Nanobody design against the flagellar rod protein FlgC

The nanobody covers a largely helical surface of FlgC, a protein of the bacterial flagellar basal-body rod. Two helical stretches present leucine, alanine, valine and methionine side chains, with a polar, charged group of serine, arginine and glutamate at one end. All structures and effects here are computational predictions, and none has been tested by experiment.

Target sequence: MSFLTGMEVAASGLSAQRTRLDVTASNLANAETTRTAEGGPYQRRQVIFEARRAEDFGRQLDGAVRRVDVSDIEVDAVTPGRLVYDPGHPDADLEGYVQMPNVDVVEEMTEMVMASRSYEANATSFETLKNMAQRALSIG

Starting nanobody: QVQLVESGGGLVQPRGSLRLSCAASGFTSDNYVVSWYRQAPGKEREMVSTILVAVDVINYSDSVKGRFTISRDNAKNTVYLHMNSLKPEDTAVYYCNAFDGASYPWGQGTQVTVSS

Predicted structure:
Amino acid sequence: MSFLTGMEVAASGLSAQRTRLDVTASNLANAETTRTAEGGPYQRRQVIFEARRAEDFGRQLDGAVRRVDVSDIEVDAVTPGRLVYDPGHPDADLEGYVQMPNVDVVEEMTEMVMASRSYEANATSFETLKNMAQRALSIG
Amino acid sequence: QVQLVESGGGLVQPRGSLRLSCAASGFTSDNYVVSWYRQAPGKEREMVSTILVAVDVINYSDSVKGRFTISRDNAKNTVYLHMNSLKPEDTAVYYCNAFDGASYPWGQGTQVTVSS
């Protein structure tokens, strides 16, 4: 694997994990938002990733080398949130129930910790490969 | 053995300010989330603010946006909640919590009272 191909793979990972962090942060910020501009409670967003082959003469190294791209950010409109009995709530239905967002705070925090761990690993790999490439150029 | 100690609570006048501290010990990396929660008398505990320490991803609840700021001091392993423009509605016991993917320790809480 060339230094350039390795740096491309690490950079794609940085971008993907940053997007994952931003989406989980948005979900957490809206975990109690019972009414959006579209009507109804906030619905959880999730990042959809796509593994792609690193291109070009990198084929001479390993055809399994993959970069990660964010293909979409999807709204989960299927999973229901919990119903909470609170007849005094302004968003309570006629029976006194409030439909809460389908955001699980612990699951979102788990995603944040995992994404942060992956982000740091990609940042370390990128810096290592950059330093190696710079040293190789200066020998010549 | 992760331990959290809150401090900085007290009695304050409306529109006043306080700074809460959450001192963390026992963590081996920066990959954890520190959260501030509060619980007013007779109410459920609610999330106020979070920070993912490693990369400074920060959230605030709508009730405190623009008035509260969360920050960290890595040298002291301490997360701060800077509370400005305080209202009587902010009266509560404030708790910090940390989550590293495996453990979910809580502090003992610090009382904030905003006089009416």
């Amino acid at each position: 694997m060339s230094f350039l191909t390795g740096m491309e793979v690490a950079a794609s990972g940085l971008s993907a994990q940053r997007t994952r962090l931003d989406v989980t942060a948005s979900n957490l910020a809206n975990a109690e938002t019972t009414r959006t501009a579209e009507g109804g409670p906030y619905q959880r967003r999730q990042v959809i990733f796509e593994a792609r082959r690193a291109e070009d003469f990198g084929r001479q190294l390993d055809g399994a080398v993959r970069r990660v791209d964010v293909s979409d950010i999807e709204v989960d409109a299927v999973t229901p949130g919990r119903l909470v009995y609170d007849p005094g709530h302004p968003d309570a239905d006629l029976e006194g129930y409030v439909q809460m967002p389908n955001v699980d705070v612990v699951e979102e925090m788990t995603e944040m910790v995992m994404a942060s761990r992956s982000y740091e690993a990609n940042a370390t790999s990128f810096e290592t490969l950059k330093n190696m490439a710079q040293r190789a150029l200066s020998i010549g | 053995q992760v331990q959290l100690v809150e401090s900085g609570g007290g009695l304050v006048q409306p529109r006043g300010s306080l700074r809460l501290s959450c001192a963390a010990s026992g963590f081996t990396s920066d990959n954890y989330v520190v959260s501030w929660y509060r619980q007013a008398p007779g109410k459920e505990r609610e999330m106020v603010s979070t920070i993912l320490v490693a990369v400074d991803v920060i959230n605030y609840s709508d009730s405190v946006k623009g008035r509260f700021t969360i920050s960290r001091d890595n040298a002291k392993n301490t997360v701060y909640l800077h509370m400005n423009s305080l209202k009587p509605e902010d009266t509560a016991v404030y708790y910090c919590n940390a989550f590293d993917g495996a453990s979910y320790p809580w502090g003992q809480g610090t009382q904030v009272t905003v006089s009416s």

Numbering runs sequentially along each chain rather than by an antibody scheme. At the start, binder N31 in CDR1 hydrogen bonds to target S116, E120 and the backbone of R117. Binder V33 and the CDR3 residues F99 and Y104 gather around target M109. In CDR2, L52, V55, V57 and N59 lie across target L21, L28, M112, S116 and Y119. Each candidate is compared with the reference, the best design so far, and every edit is to the binder.

The first candidate, D100N in CDR3, is expected to reduce affinity greatly. The aspartate only grazes target V113 and R117, yet with asparagine the model finds no reliable complex. The two side chains are similar in size, so the likely loss is a negative charge near the target arginine.

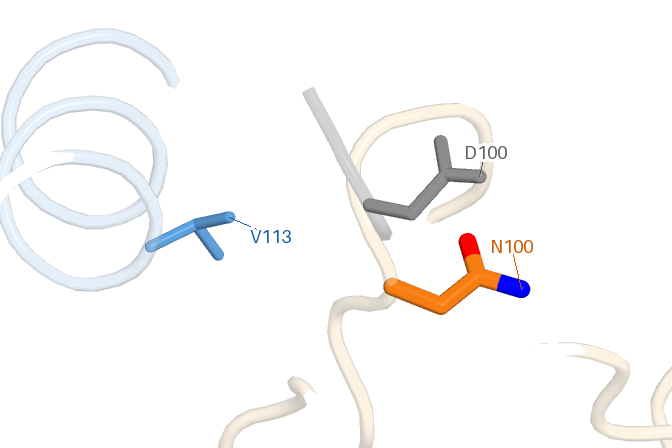
D100N beside target V113, with the old side chain in gray, the new one in orange and target residues in blue. Each close-up shows one of several predicted models, with close polar atoms joined by dashes; the text goes by what most predictions agree on, which may be fewer bonds.

N31Y in CDR1 is predicted to be strongly deleterious. The asparagine sits against target S116 and R117 while making its hydrogen bonds, and the tyrosine variant has no dependable binding mode. A long aromatic side chain probably cannot reproduce the close polar fit of a small amide.

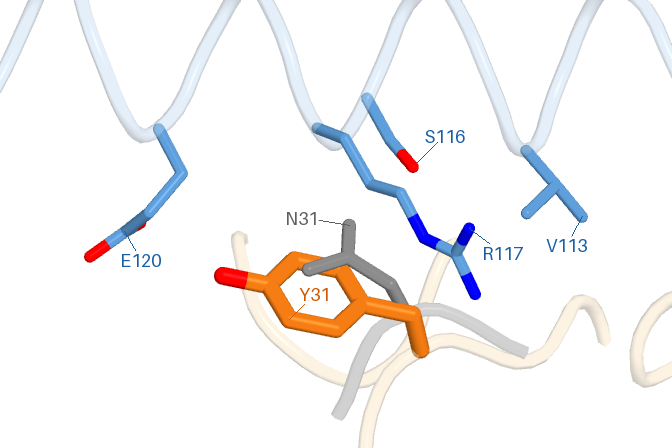
N31Y with target V113, S116, R117 and E120.

With N59W in CDR2, the nanobody is much less likely to bind, by the model. N59 rests on target L28, whereas the tryptophan leaves the docking uncertain. An indole might seem a good partner for leucine, but there may be too little room against this helix.

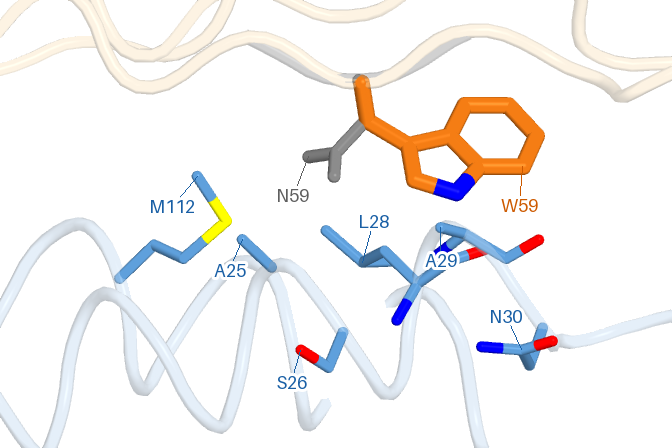
N59W, laid onto the reference pose, near target A25, L28 and A29.

The pair N31L/V57F is expected to reduce affinity. No trustworthy pose remains to compare with the hydrogen bonds of N31 or the packing of V57 on target L21 and M112. Leucine cannot form those side-chain bonds and phenylalanine could crowd the helices, but the two effects cannot be separated.

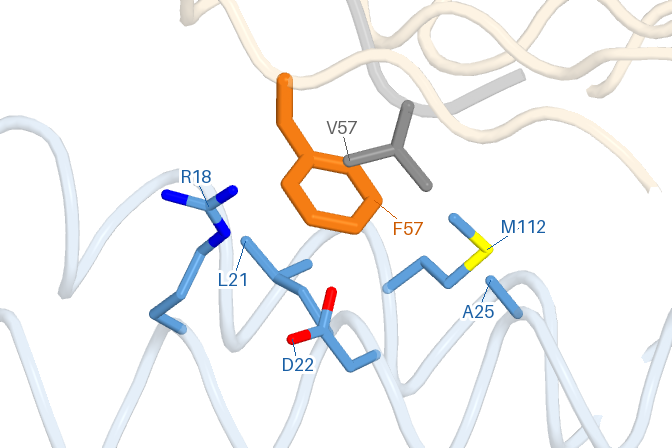
V57F with target L21, A25 and M112.

S29D in CDR1 is predicted to be beneficial and becomes the reference. The serine has no consistent contact, while the aspartate just reaches target R117. No salt bridge is modelled, so the gain may come from looser electrostatic attraction, in keeping with the D100N result.

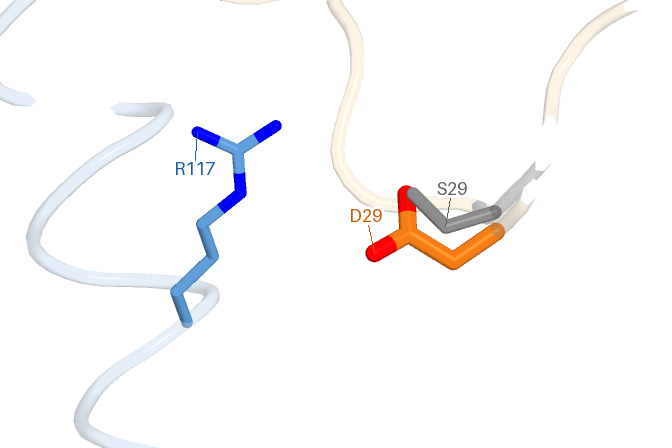
S29D beside target R117.

V57M in CDR2 makes binding less likely, by the model. Valine packs against target L21 and M112, touching both helices. Methionine keeps L21 but exchanges M112 for A25, which suggests that a compact, branched side chain suits this spot better than a long, flexible one.

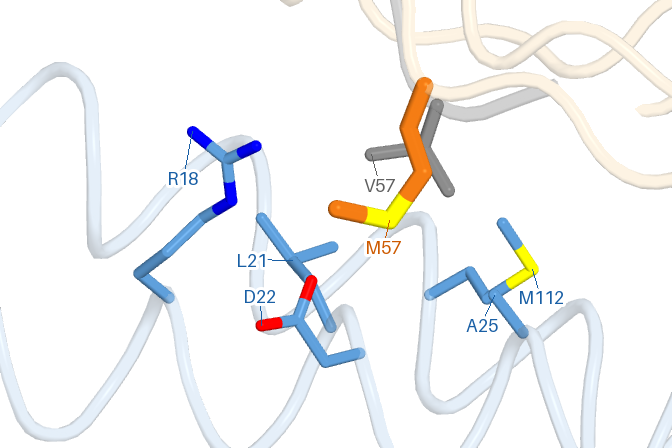
V57M among target L21, A25 and M112.

For D29P/V33I, both in CDR1, the expected result is a large reduction in affinity. The light contact of D29 with target R117 and the packing of V33 on target M109 give way to an unresolved binding mode. Proline removes a charge and constrains the loop, while isoleucine adds bulk. Either could be responsible.

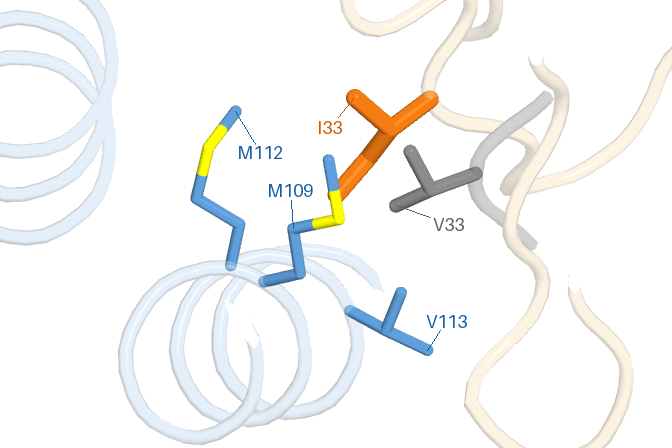
V33I with target M109, M112 and V113.

N59S is expected to enhance affinity and is carried forward alongside S29D. In the reference, the asparagine lies on target A25 and L28. Serine instead meets A25 and A29, and binder F99 gains packing on target V106. Taken with the tryptophan result, this suggests that a small residue lets CDR2 settle against the alanines of the helix.

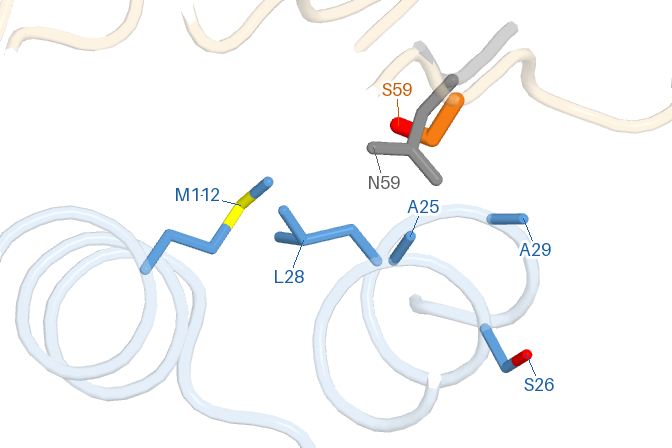
N59S with target A25, L28 and A29.

N97W, at the base of CDR3, is predicted to be highly deleterious. The asparagine merely brushes target M109, and the tryptophan variant cannot be placed on the target with confidence. A light contact need not mean spare room, and the large ring may disturb the binder residues around that methionine.

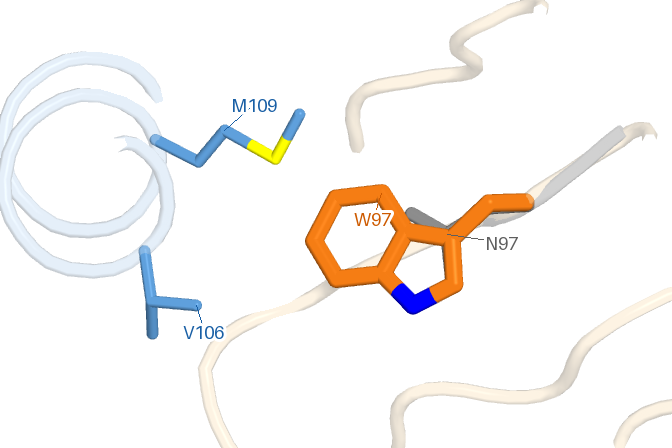
N97W, laid onto the reference pose, near target V106 and M109.

Y32V in CDR1 is predicted to be neutral, and the reference is unchanged. Tyrosine makes a marginal contact with target V113, and valine makes no lasting one. The ring appears to contribute little to the interface.

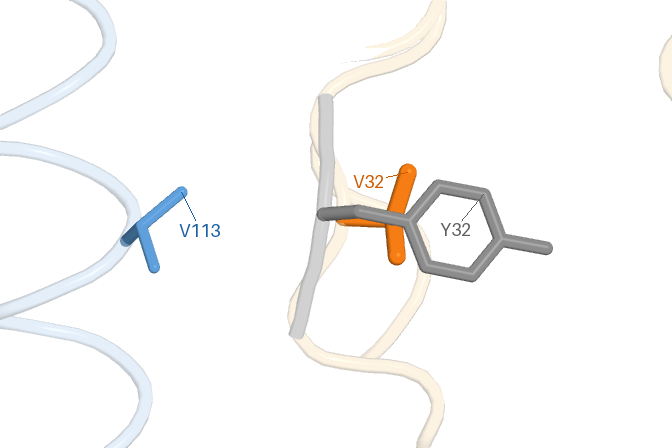
Y32V beside target V113.

The CDR2 candidate V55G/S59N is less likely to bind, by the model. Glycine gives up the faint contacts of valine with target L21 and Y119. The binder also docks differently, with the restored asparagine on target V105, whereas serine lay on A25 and A29. The result fits the earlier preference for serine, though the glycine may share the responsibility.

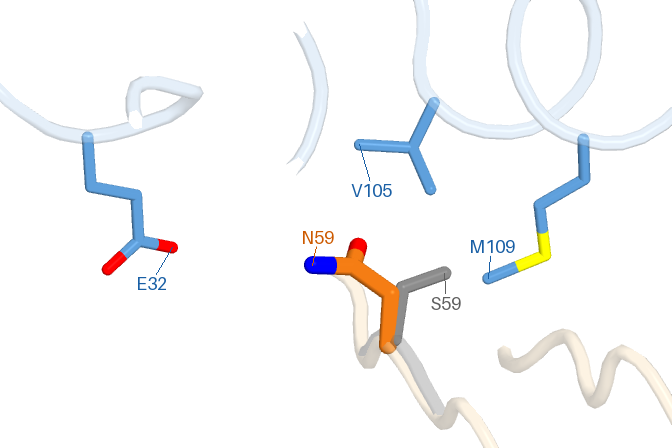
S59N, with the reference binder laid onto the new pose, near target E32, V105 and M109.

D30G in CDR1 is expected to leave affinity about the same and is not kept. The aspartate lies close to the like charge of target E120, while glycine has no regular contact. Any relief of repulsion may be small, or offset by a more flexible loop.

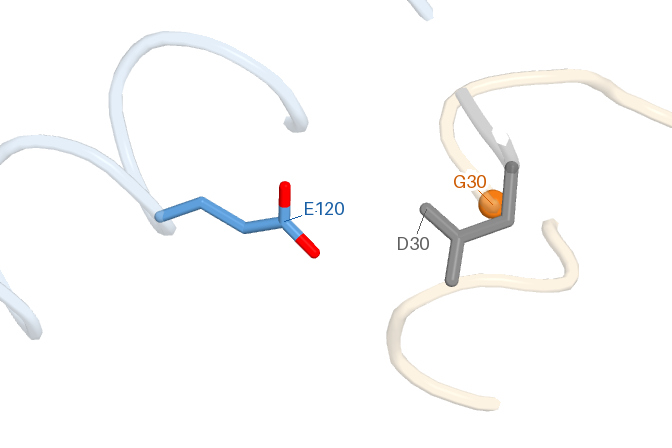
D30G beside target E120.

S35A/V55L is predicted to be beneficial, and both edits join the reference. In CDR1, position 35 only skims target M109 as either serine or alanine. In CDR2, valine has a tenuous hold on target L21 and Y119, whereas leucine packs against S116 and Y119. Binder V57 loses target M112 and binder F99 loses target V106, so those contacts seem dispensable here. The longer reach of leucine is a plausible source of the gain, but neither edit is tested alone.

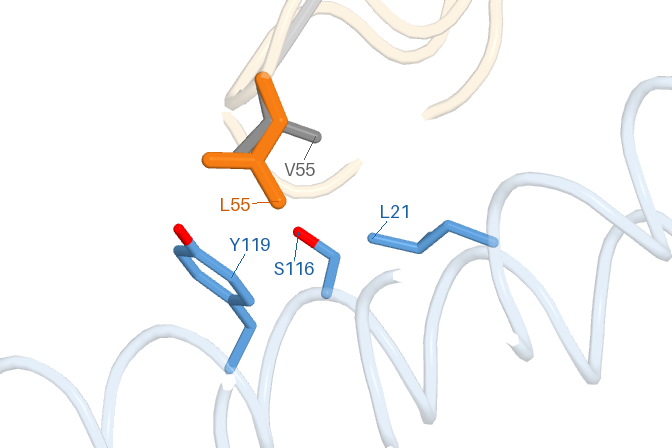
V55L with target L21, S116 and Y119.

With V33F/L52R, the model makes binding far less likely. V33 lies on target M109 and M112, and L52 on target M112 and S116, but the variant yields no credible complex. A bulky ring and a positive charge both enter a largely nonpolar patch, and either may be incompatible with it.

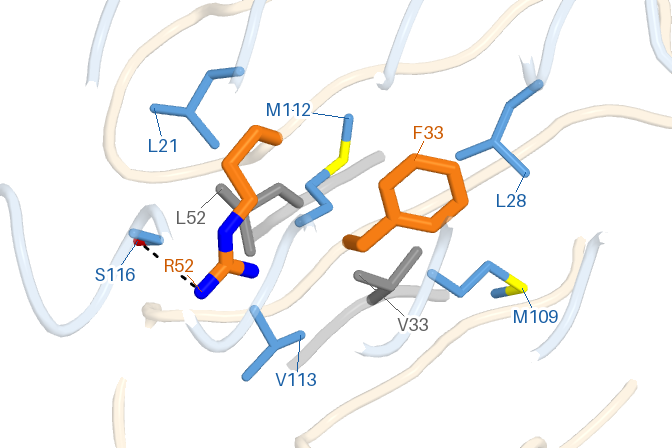
V33F/L52R with target M109, M112, V113 and S116.

V33L is expected to reduce affinity. Leucine packs on target M109 and M112, just as valine does. Elsewhere, binder V57 regains target M112 and binder F99 picks up target V113, but framework E46 comes near the like charge of target E32. The local contacts do not explain the loss, although a small shift in docking might.

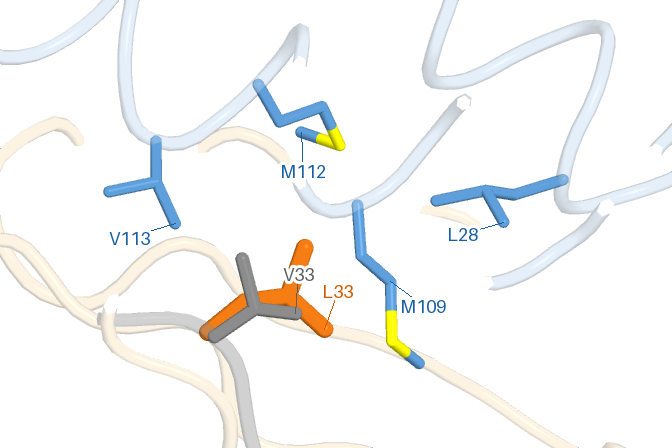
V33L with target L28, M109, M112 and V113.

The best design overall is S29D/S35A/V55L/N59S. It has a confidently modelled interface and is predicted to be much more likely to bind than the starting nanobody.

Final nanobody: QVQLVESGGGLVQPRGSLRLSCAASGFTDDNYVVAWYRQAPGKEREMVSTILVALDVISYSDSVKGRFTISRDNAKNTVYLHMNSLKPEDTAVYYCNAFDGASYPWGQGTQVTVSS

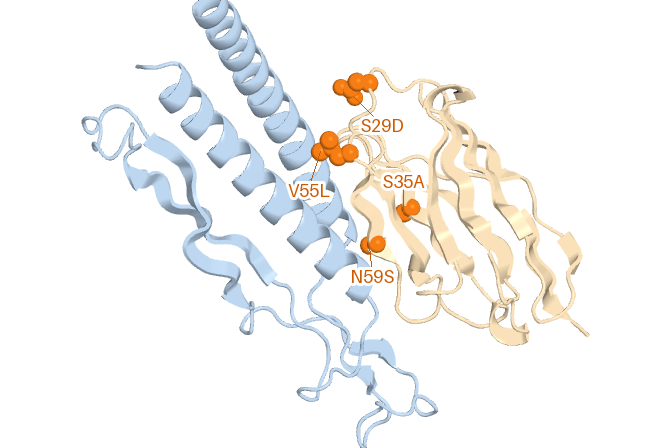
The whole final complex, with the target in pale blue, the binder in pale orange and the side chains that differ from the start as orange spheres.

The predictions favor a binder that covers target M109 and M112 with closely fitting nonpolar side chains, here V33, L52 and F99. In CDR2 they favor valine at 57 against target L21, a small serine at 59 against target A25 and A29, and leucine at 55 against target S116 and Y119, the last supported only together with A35. At the polar end, they favor the amide of binder N31 for target S116 and E120, and aspartates at 29 and 100 on the side facing target R117. The final model also places binder Y104 on target V106, framework M47 on target L28 and V105, and framework E44 in a salt bridge with target R82, though these positions, like F99, are never varied.

Binder positions 30 and 32 appear tolerant of smaller residues. The changes to avoid, by the model, are aromatic bulk at 31, 59 or 97, longer side chains at 33 or 57, and loss of the charge at 100. Proline at 29, arginine at 52 and glycine at 55 are also suspect, although each appears only in combination with another edit.